# Mutating a nanobody against a Ruminococcus transcriptional regulator

The target was a transcriptional regulator from Ruminococcus, possibly a single domain of the full protein. The site of interest was a mostly helical surface, built from two stretches far apart in sequence and mixing hydrophobic, polar and charged side chains.

Target sequence: MVRLKELNPEPIRQCTIIKQKGRCSPVEVESLEVEWIAVLDRFNKLNARYKVEGLPRPEFMLLHLIAKSPSGAVKISELAAALEVTTPAVSKLLKSLEEKCAVSRVSDITDRRITYITMTKAGRQLYDRALQARRRIGLSVMERIGEQAYKQLFEQMQILYQAFEDALTDQDSDI

Starting nanobody (VHH): DVQLQASGGGSVQAGGSLRLSCVASQNIDEFYWMGWYRQVPGSQRERVALIAGTTTNYAGSVEGRFTISRDNAKNSIYLQMNNLKPEDSAVYYCRAKSFWDYWGQGTQVTVSS

Here is the predicted structure of the unmutated complex.
Amino acid sequence: MVRLKELNPEPIRQCTIIKQKGRCSPVEVESLEVEWIAVLDRFNKLNARYKVEGLPRPEFMLLHLIAKSPSGAVKISELAAALEVTTPAVSKLLKSLEEKCAVSRVSDITDRRITYITMTKAGRQLYDRALQARRRIGLSVMERIGEQAYKQLFEQMQILYQAFEDALTDQDSDI
Amino acid sequence: DVQLQASGGGSVQAGGSLRLSCVASQNIDEFYWMGWYRQVPGSQRERVALIAGTTTNYAGSVEGRFTISRDNAKNSIYLQMNNLKPEDSAVYYCRAKSFWDYWGQGTQVTVSS
Repeated sequence: MVRLKELNPEPIRQCTIIKQKGRCSPVEVESLEVEWIAVLDRFNKLNARYKVEGLPRPEFMLLHLIAKSPSGAVKISELAAALEVTTPAVSKLLKSLEEKCAVSRVSDITDRRITYITMTKAGRQLYDRALQARRRIGLSVMERIGEQAYKQLFEQMQILYQAFEDALTDQDSDI
Repeated sequence: DVQLQASGGGSVQAGGSLRLSCVASQNIDEFYWMGWYRQVPGSQRERVALIAGTTTNYAGSVEGRFTISRDNAKNSIYLQMNNLKPEDSAVYYCRAKSFWDYWGQGTQVTVSS
């Protein structure tokens, strides 16, 4: 069990911004939960606003999945499952990447109904540039907040995600 | 493909101790985290303990009695279970998370009064 106060060594921004002297009772656990959701939303908006090497984050992640696949060729359904999005959402990303000449479709030799997505040479070059640029950003962030703090934050975020998933699963009365 | 082999279950009297082991078929540094879950028949699996790098996390019902640890050289994690209670009786499963989610086969723990 991890106390939210121990996950955040400083008071949350809402409590600090409000500056309610002597009393923070209306901004307890529920307020901390909403602030976590708001922080995640701000990160999503930040990622949407800035395209590293002209490659939006969802397109980068799709190329990353192909690059990390054992064969270098991945079905659309596998990409959708890994990204936890719908196949139409993956198809939209693929259309954009095809327009950049970054991916191509390859039919299975034994069953032509099966289509794999592969990264082209141009796609590999784009992916490698984007990856390096993201590494530079990551190193800069780590230097600003400290290596131990950065690693511990990542570890705590993994545990937090799992705690949320468990709690939501317990609360889910929809069948 | 990644395989997780859990062992160390058995029968013990209340107040006793057991140590569970989980051996991975690959370097465990490659996982974001590993952990232990348990399941009583008719119930969902519940988290017992997680370990991510140097950070550990425990369910409230086992905190102070159970300790999760890892040994990178042996590609293993462990669960030291002390002061066992009958309500700790369950099948214990090892789990590892990277981009993919992996589960072991489970090991039975039975605690009698």

All structures and binding outcomes here were computed, not measured. Residues are numbered sequentially along each chain, without an antibody numbering scheme. Each trial made two mutations in the baseline, the best nanobody so far. The starting design had no reliable predicted position on the target.

## The three CDR loops

Trial 1 changed asparagine 57 to aspartate in CDR2 and tryptophan 100 to isoleucine in CDR3. Neither original residue had a known partner. It seemed from the prediction that the variant bound less strongly than the baseline. It too could not be placed reliably, so no contact explained the loss.

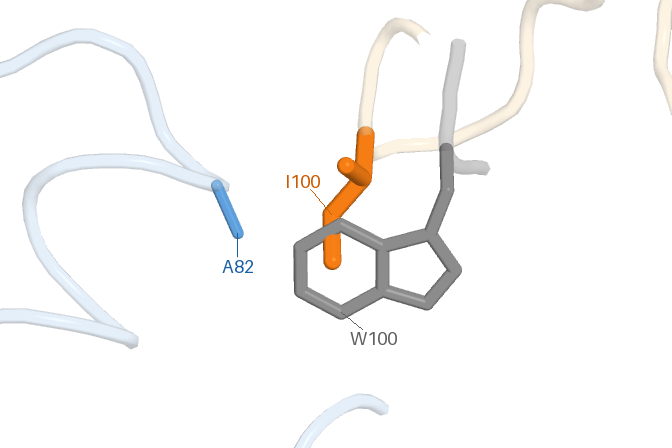
Tryptophan 100 to isoleucine beside target Ala82, with the old side chain gray, the new one orange and the target blue. Each close-up shows one of several predicted models, with close polar atoms joined by dashes; a bond that most other predictions lack is treated as absent in the text.

Trial 2 changed tyrosine 32 to serine in CDR1 and threonine 55 to tyrosine in CDR2, both without established contacts. The prediction flagged a possible affinity loss. One aromatic ring had been removed and another added, but the binding geometry remained unresolved.

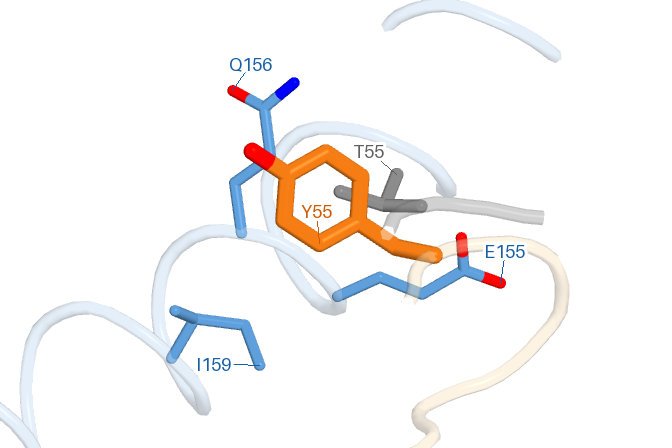
Threonine 55 to tyrosine, with target Glu155, Gln156 and Ile159.

Trial 3 changed leucine 50 to phenylalanine in CDR2 and arginine 95 to tryptophan in CDR3, where contacts were likewise unknown. The predicted effect on affinity was detrimental. The added aromatic bulk produced no dependable interface.

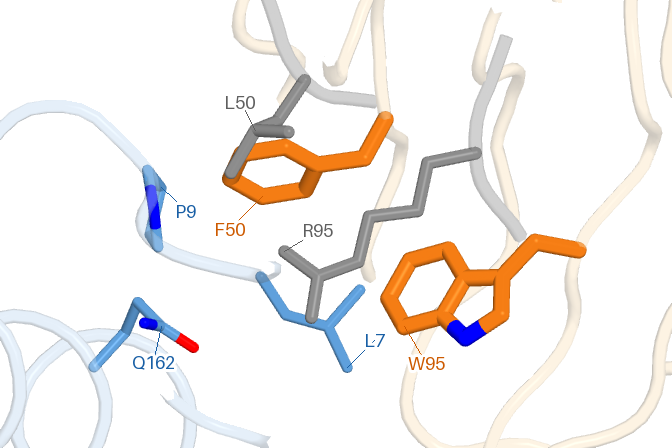
Leucine 50 to phenylalanine and arginine 95 to tryptophan, with target Leu7, Pro9 and Gln162.

Trial 4 changed glycine 53 to leucine and, again, asparagine 57 to aspartate, two CDR2 positions with no assigned partners. Relative to the baseline, the modelled interaction was weaker, and the placement stayed uncertain. Asp57 had now appeared in two losses, though never alone.

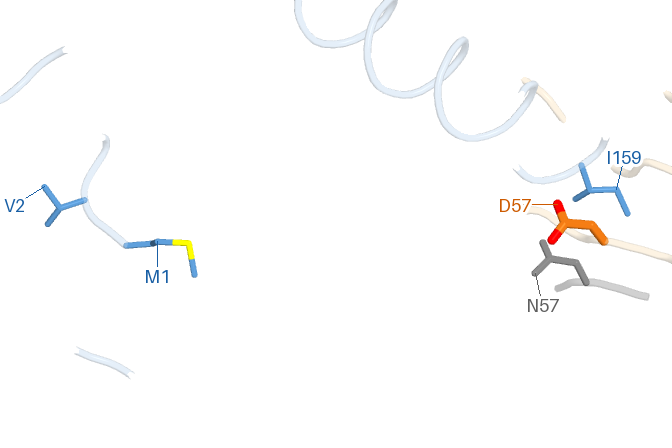
Asparagine 57 to aspartate, with target Met1, Val2 and Ile159.

Trial 5 changed glycine 53 to aspartate and, in CDR3, phenylalanine 99 to glutamine. What the originals touched was unknown. The variant was predicted to bind about as strongly as the baseline. A tie between two poorly placed designs said little about either position.

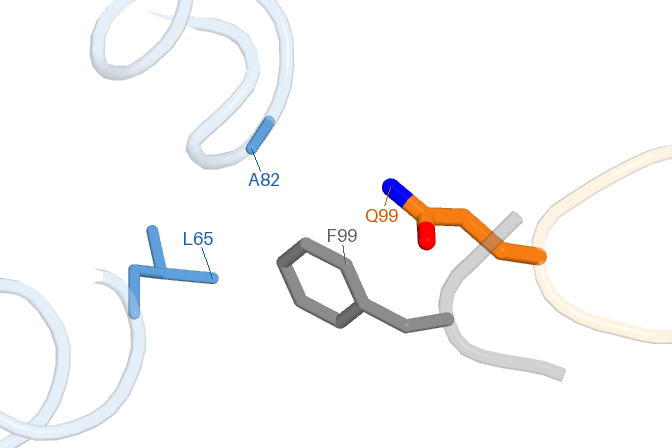
Phenylalanine 99 to glutamine, with target Leu65 and Ala82.

Trial 6 changed alanine 52 to lysine in CDR2 and phenylalanine 99 to leucine, neither with a defined partner. The calculation pointed to a possible loss of affinity. Again, there were no trustworthy contacts to explain it.

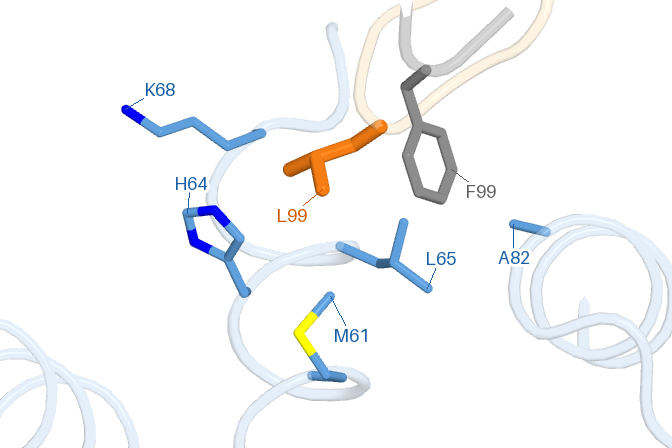
Phenylalanine 99 to leucine, with target Met61, His64, Leu65, Lys68 and Ala82.

Trial 7 changed glycine 53 to serine and threonine 55 to glycine, whose contacts were also undetermined. The expected effect on affinity was unfavorable, and no clear binding arrangement emerged. The starting design remained the baseline.

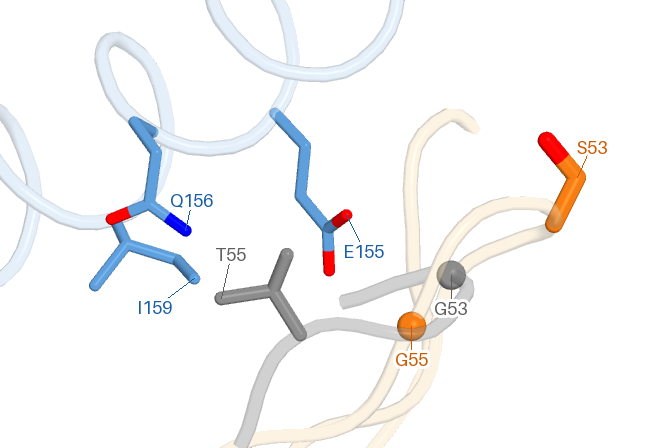
Threonine 55 to glycine and glycine 53 to serine, with target Glu155, Gln156 and Ile159.

## CDR1, CDR2 and the target's C-terminal helix

Trial 8 changed tyrosine 32 to phenylalanine and asparagine 57 to tyrosine, again at positions without known partners. Relative to the baseline, the predicted interaction was far stronger, and both mutations were carried forward.

The nanobody now had a credible position. Its Tyr57 lay against target Ile159, Gln162, Ala163 and Asp166, and hydrogen-bonded to Asp166, while Phe32 only grazed target Gln158. Tyrosine plausibly suited this patch because its ring could cover nonpolar surface while its hydroxyl met an acid. The contacts made Tyr57 the likelier contributor, but the trial did not separate the two mutations.

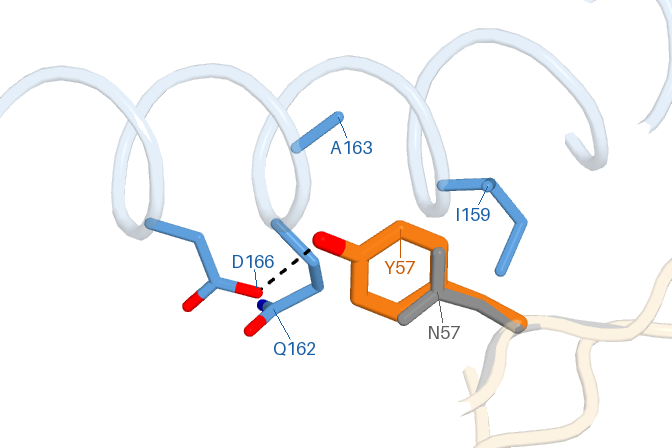
Asparagine 57 to tyrosine, with target Ile159, Gln162, Ala163 and Asp166, and the old binder laid onto the new pose.

Trial 9 changed alanine 52 to serine and glycine 53 to aspartate. Ala52 had rested against target Glu155, and Gly53 had just brushed it. In the model, the variant seemed to bind far less strongly, and it was dropped.

The reliable placement disappeared. An aspartate beside the target's glutamate may have been repelled, which would also fit its apparent harmlessness in trial 5, when there was no settled interface to disrupt. Ser52 could have contributed too.

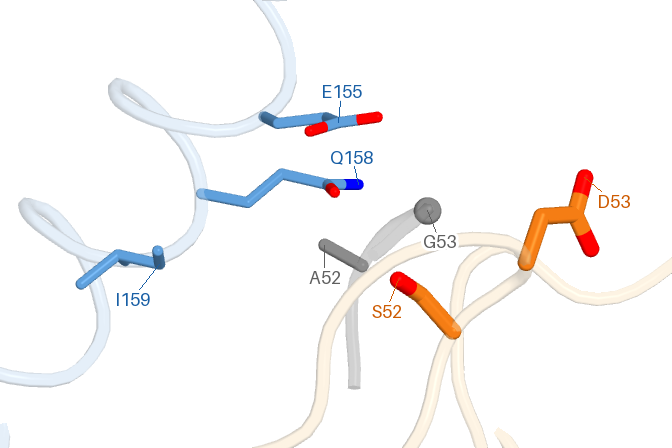
Alanine 52 to serine and glycine 53 to aspartate, with target Glu155, Gln158 and Ile159.

## CDR2 and the CDR3 patch around target His64

Trial 10 changed tyrosine 57 to leucine and phenylalanine 99 to tyrosine. Tyr57 had spanned target Ile159, Gln162, Ala163 and Asp166, while Phe99 had leaned on target Met61 and His64. The prediction indicated little change in affinity, so the baseline stayed.

Leu57 kept only Ile159. Tyr99 retained both partners, added target Leu65 and hydrogen-bonded to His64. Elsewhere, nanobody Trp33 gained contact with target Gln162. Nanobody Trp100 shifted its hydrogen bond from the backbone of target Leu65 to that of Glu78, and left Lys68 and Val74. Gains and losses may have cancelled.

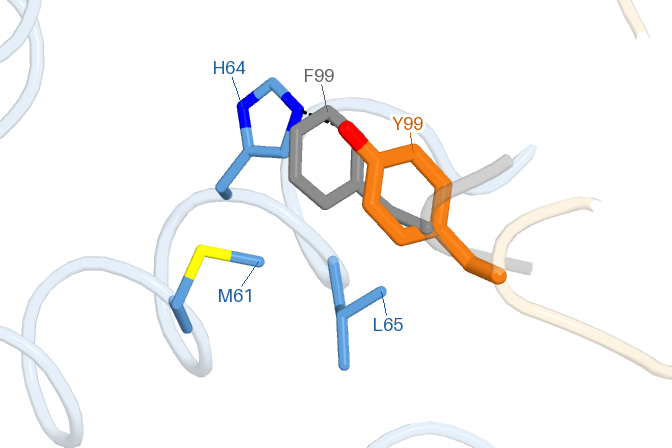
Phenylalanine 99 to tyrosine, with target Met61, His64 and Leu65.

Trial 11 changed threonine 55 to lysine and phenylalanine 99 to serine. Thr55 had hydrogen-bonded to target Glu155 and touched Ile159, and Phe99 had contacted target Met61 and His64. The computed effect on affinity was strongly beneficial, and this variant became the baseline.

Lys55 lay along Glu155 and Ile159. Its hydrocarbon stem and positive charge probably suited this partly hydrophobic, partly acidic spot, although no salt bridge was modelled. Ser99 hydrogen-bonded to His64 and touched target Lys68. Arg47, in the nanobody framework, also gained a hydrogen bond to the backbone of target Gln162. Neither mutation could be credited alone.

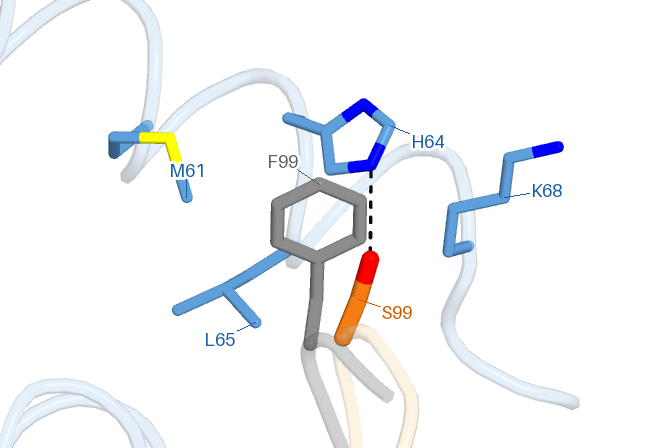
Phenylalanine 99 to serine, with target Met61, His64, Leu65 and Lys68.

## Position 100 and the target surface around Leu65

Trial 12 changed phenylalanine 32 to tyrosine and tryptophan 100 to phenylalanine. In this baseline, Phe32 sat against target Phe154. Trp100 touched target Leu65, Lys68, Ser69, Val74, Glu78 and Ala82, and hydrogen-bonded to the Leu65 backbone. The modelled interaction became weaker, and the variant was set aside.

Tyr32 still met Phe154, but Phe100 kept only Leu65, Ser69 and Ala82. Phenylalanine is smaller than tryptophan and lacks its ring NH donor, so lost coverage and the missing hydrogen bond were the likelier explanation.

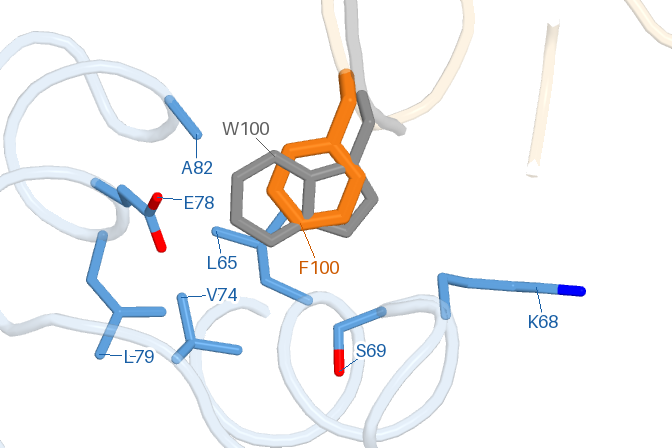
Tryptophan 100 to phenylalanine, with target Leu65, Lys68, Ser69, Val74, Glu78, Leu79 and Ala82.

Trial 13 changed alanine 52 to threonine and tryptophan 100 to methionine. Ala52 had fitted against target Glu155 and Gln158, and Trp100 had covered the broad patch around target Leu65. The variant was predicted to bind much less strongly and was rejected.

Met100 made no lasting contact. Nanobody Ser99 lost its contact with target Lys68, and Arg47 lost its bond to the target Gln162 backbone. New hydrogen bonds, from Thr52 to target Glu155 and from nanobody Trp33 to target Gln158, did not compensate. A flexible chain probably could not replace a broad, rigid ring, though Thr52 may also have disturbed the fit.

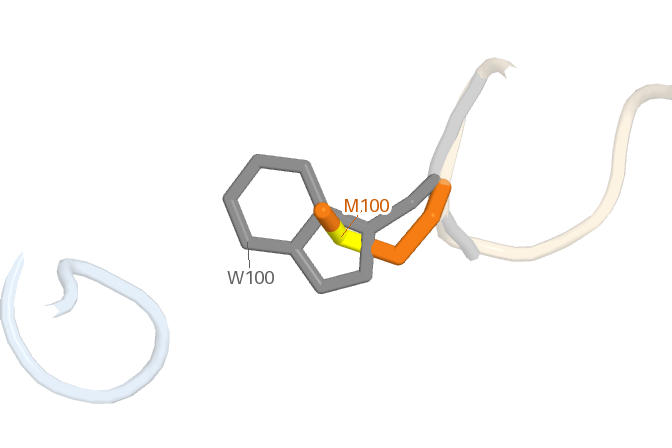
Tryptophan 100 to methionine, with the old binder laid onto the new pose and no target residue drawn.

## The CDR2 face and position 99

Trial 14 changed leucine 50 to valine and serine 99 to valine. Leu50 had touched target Gln162, while Ser99 had hydrogen-bonded to target His64 and contacted Lys68. The prediction flagged a possible affinity gain, and both mutations entered the baseline.

Val50 kept the Gln162 contact. Val99 gave up the hydrogen bond but nestled against target His64, Leu65 and Lys68. Compact nonpolar packing may have been worth more than that bond, although the smaller side chain at 50 might also have helped.

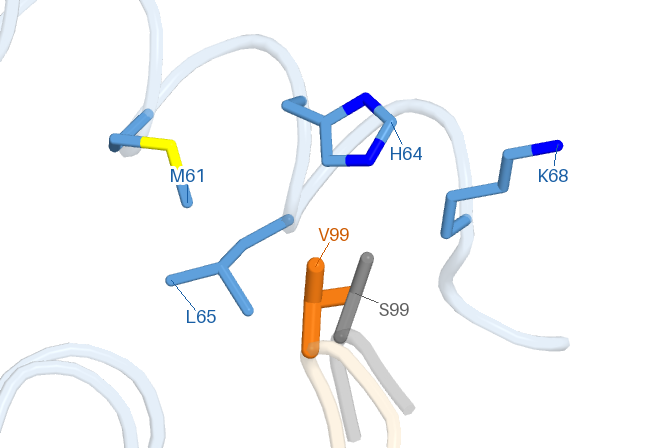
Serine 99 to valine, with target Met61, His64, Leu65 and Lys68.

Trial 15 changed threonine 54 to isoleucine in CDR2 and tyrosine 57 to valine. Thr54 had hydrogen-bonded to target Glu155 through both backbone and side chain. Tyr57 had stretched from target Ile159 to its hydrogen-bond partner Asp166. The predicted effect on affinity was severely detrimental, so the baseline was kept.

Ile54 scarcely reached Glu155, and Val57 retained only target Ile159 and Gln162. Both positions had lost their hydrogen bonds. Since replacing Tyr57 was tolerated in trial 10, losing Thr54 may have mattered greatly, but that earlier variant had a different background and possible compensation from Tyr99.

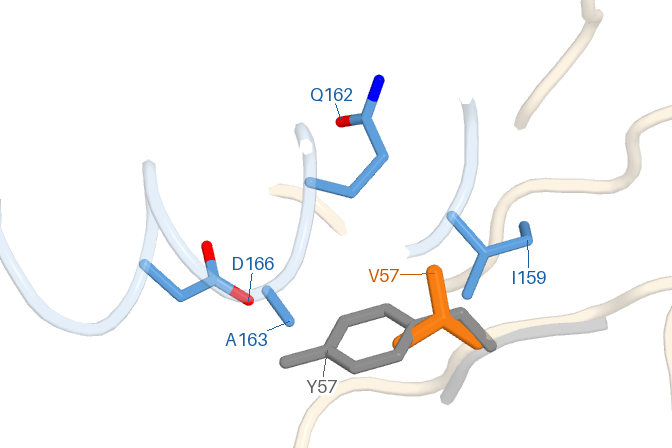
Tyrosine 57 to valine, with target Ile159, Gln162, Ala163 and Asp166.

## What this target wants from a binder

The best design came from trial 14. It differed from the start by Phe32, Val50, Lys55, Tyr57 and Val99, and was predicted to bind far better, through a confidently modelled interface.

Final nanobody: DVQLQASGGGSVQAGGSLRLSCVASQNIDEFFWMGWYRQVPGSQRERVAVIAGTKTYYAGSVEGRFTISRDNAKNSIYLQMNNLKPEDSAVYYCRAKSVWDYWGQGTQVTVSS

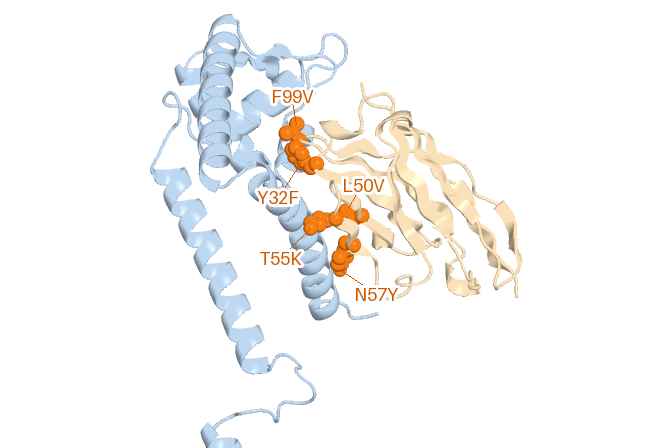
The whole final complex, with the target pale blue, the binder pale orange and side chains that differ from the start as orange spheres.

The predictions favored a binder that gripped two patches, though paired mutations left each position's share uncertain. On the target's C-terminal helix, they favored a small Ala52, a hydrogen-bonding Thr54 and a long, positive Lys55 around target Glu155, with Tyr57 reaching from target Ile159 to Asp166. Nanobody Phe32 met target Phe154, Trp33 and Val50 lay against target Gln162, and framework Arg47 formed salt bridges with target Glu165 and Asp166.

On the other patch, they favored a compact, nonpolar Val99 against target His64, Leu65 and Lys68. Beside it, Trp100 supplied both a broad ring and a hydrogen bond to the target Leu65 backbone.

The predictions argued against smaller side chains at binder position 100, aspartate at 53 near target Glu155, larger polar replacements for Ala52, and stripping the hydrogen-bonding groups from 54 and 57 together.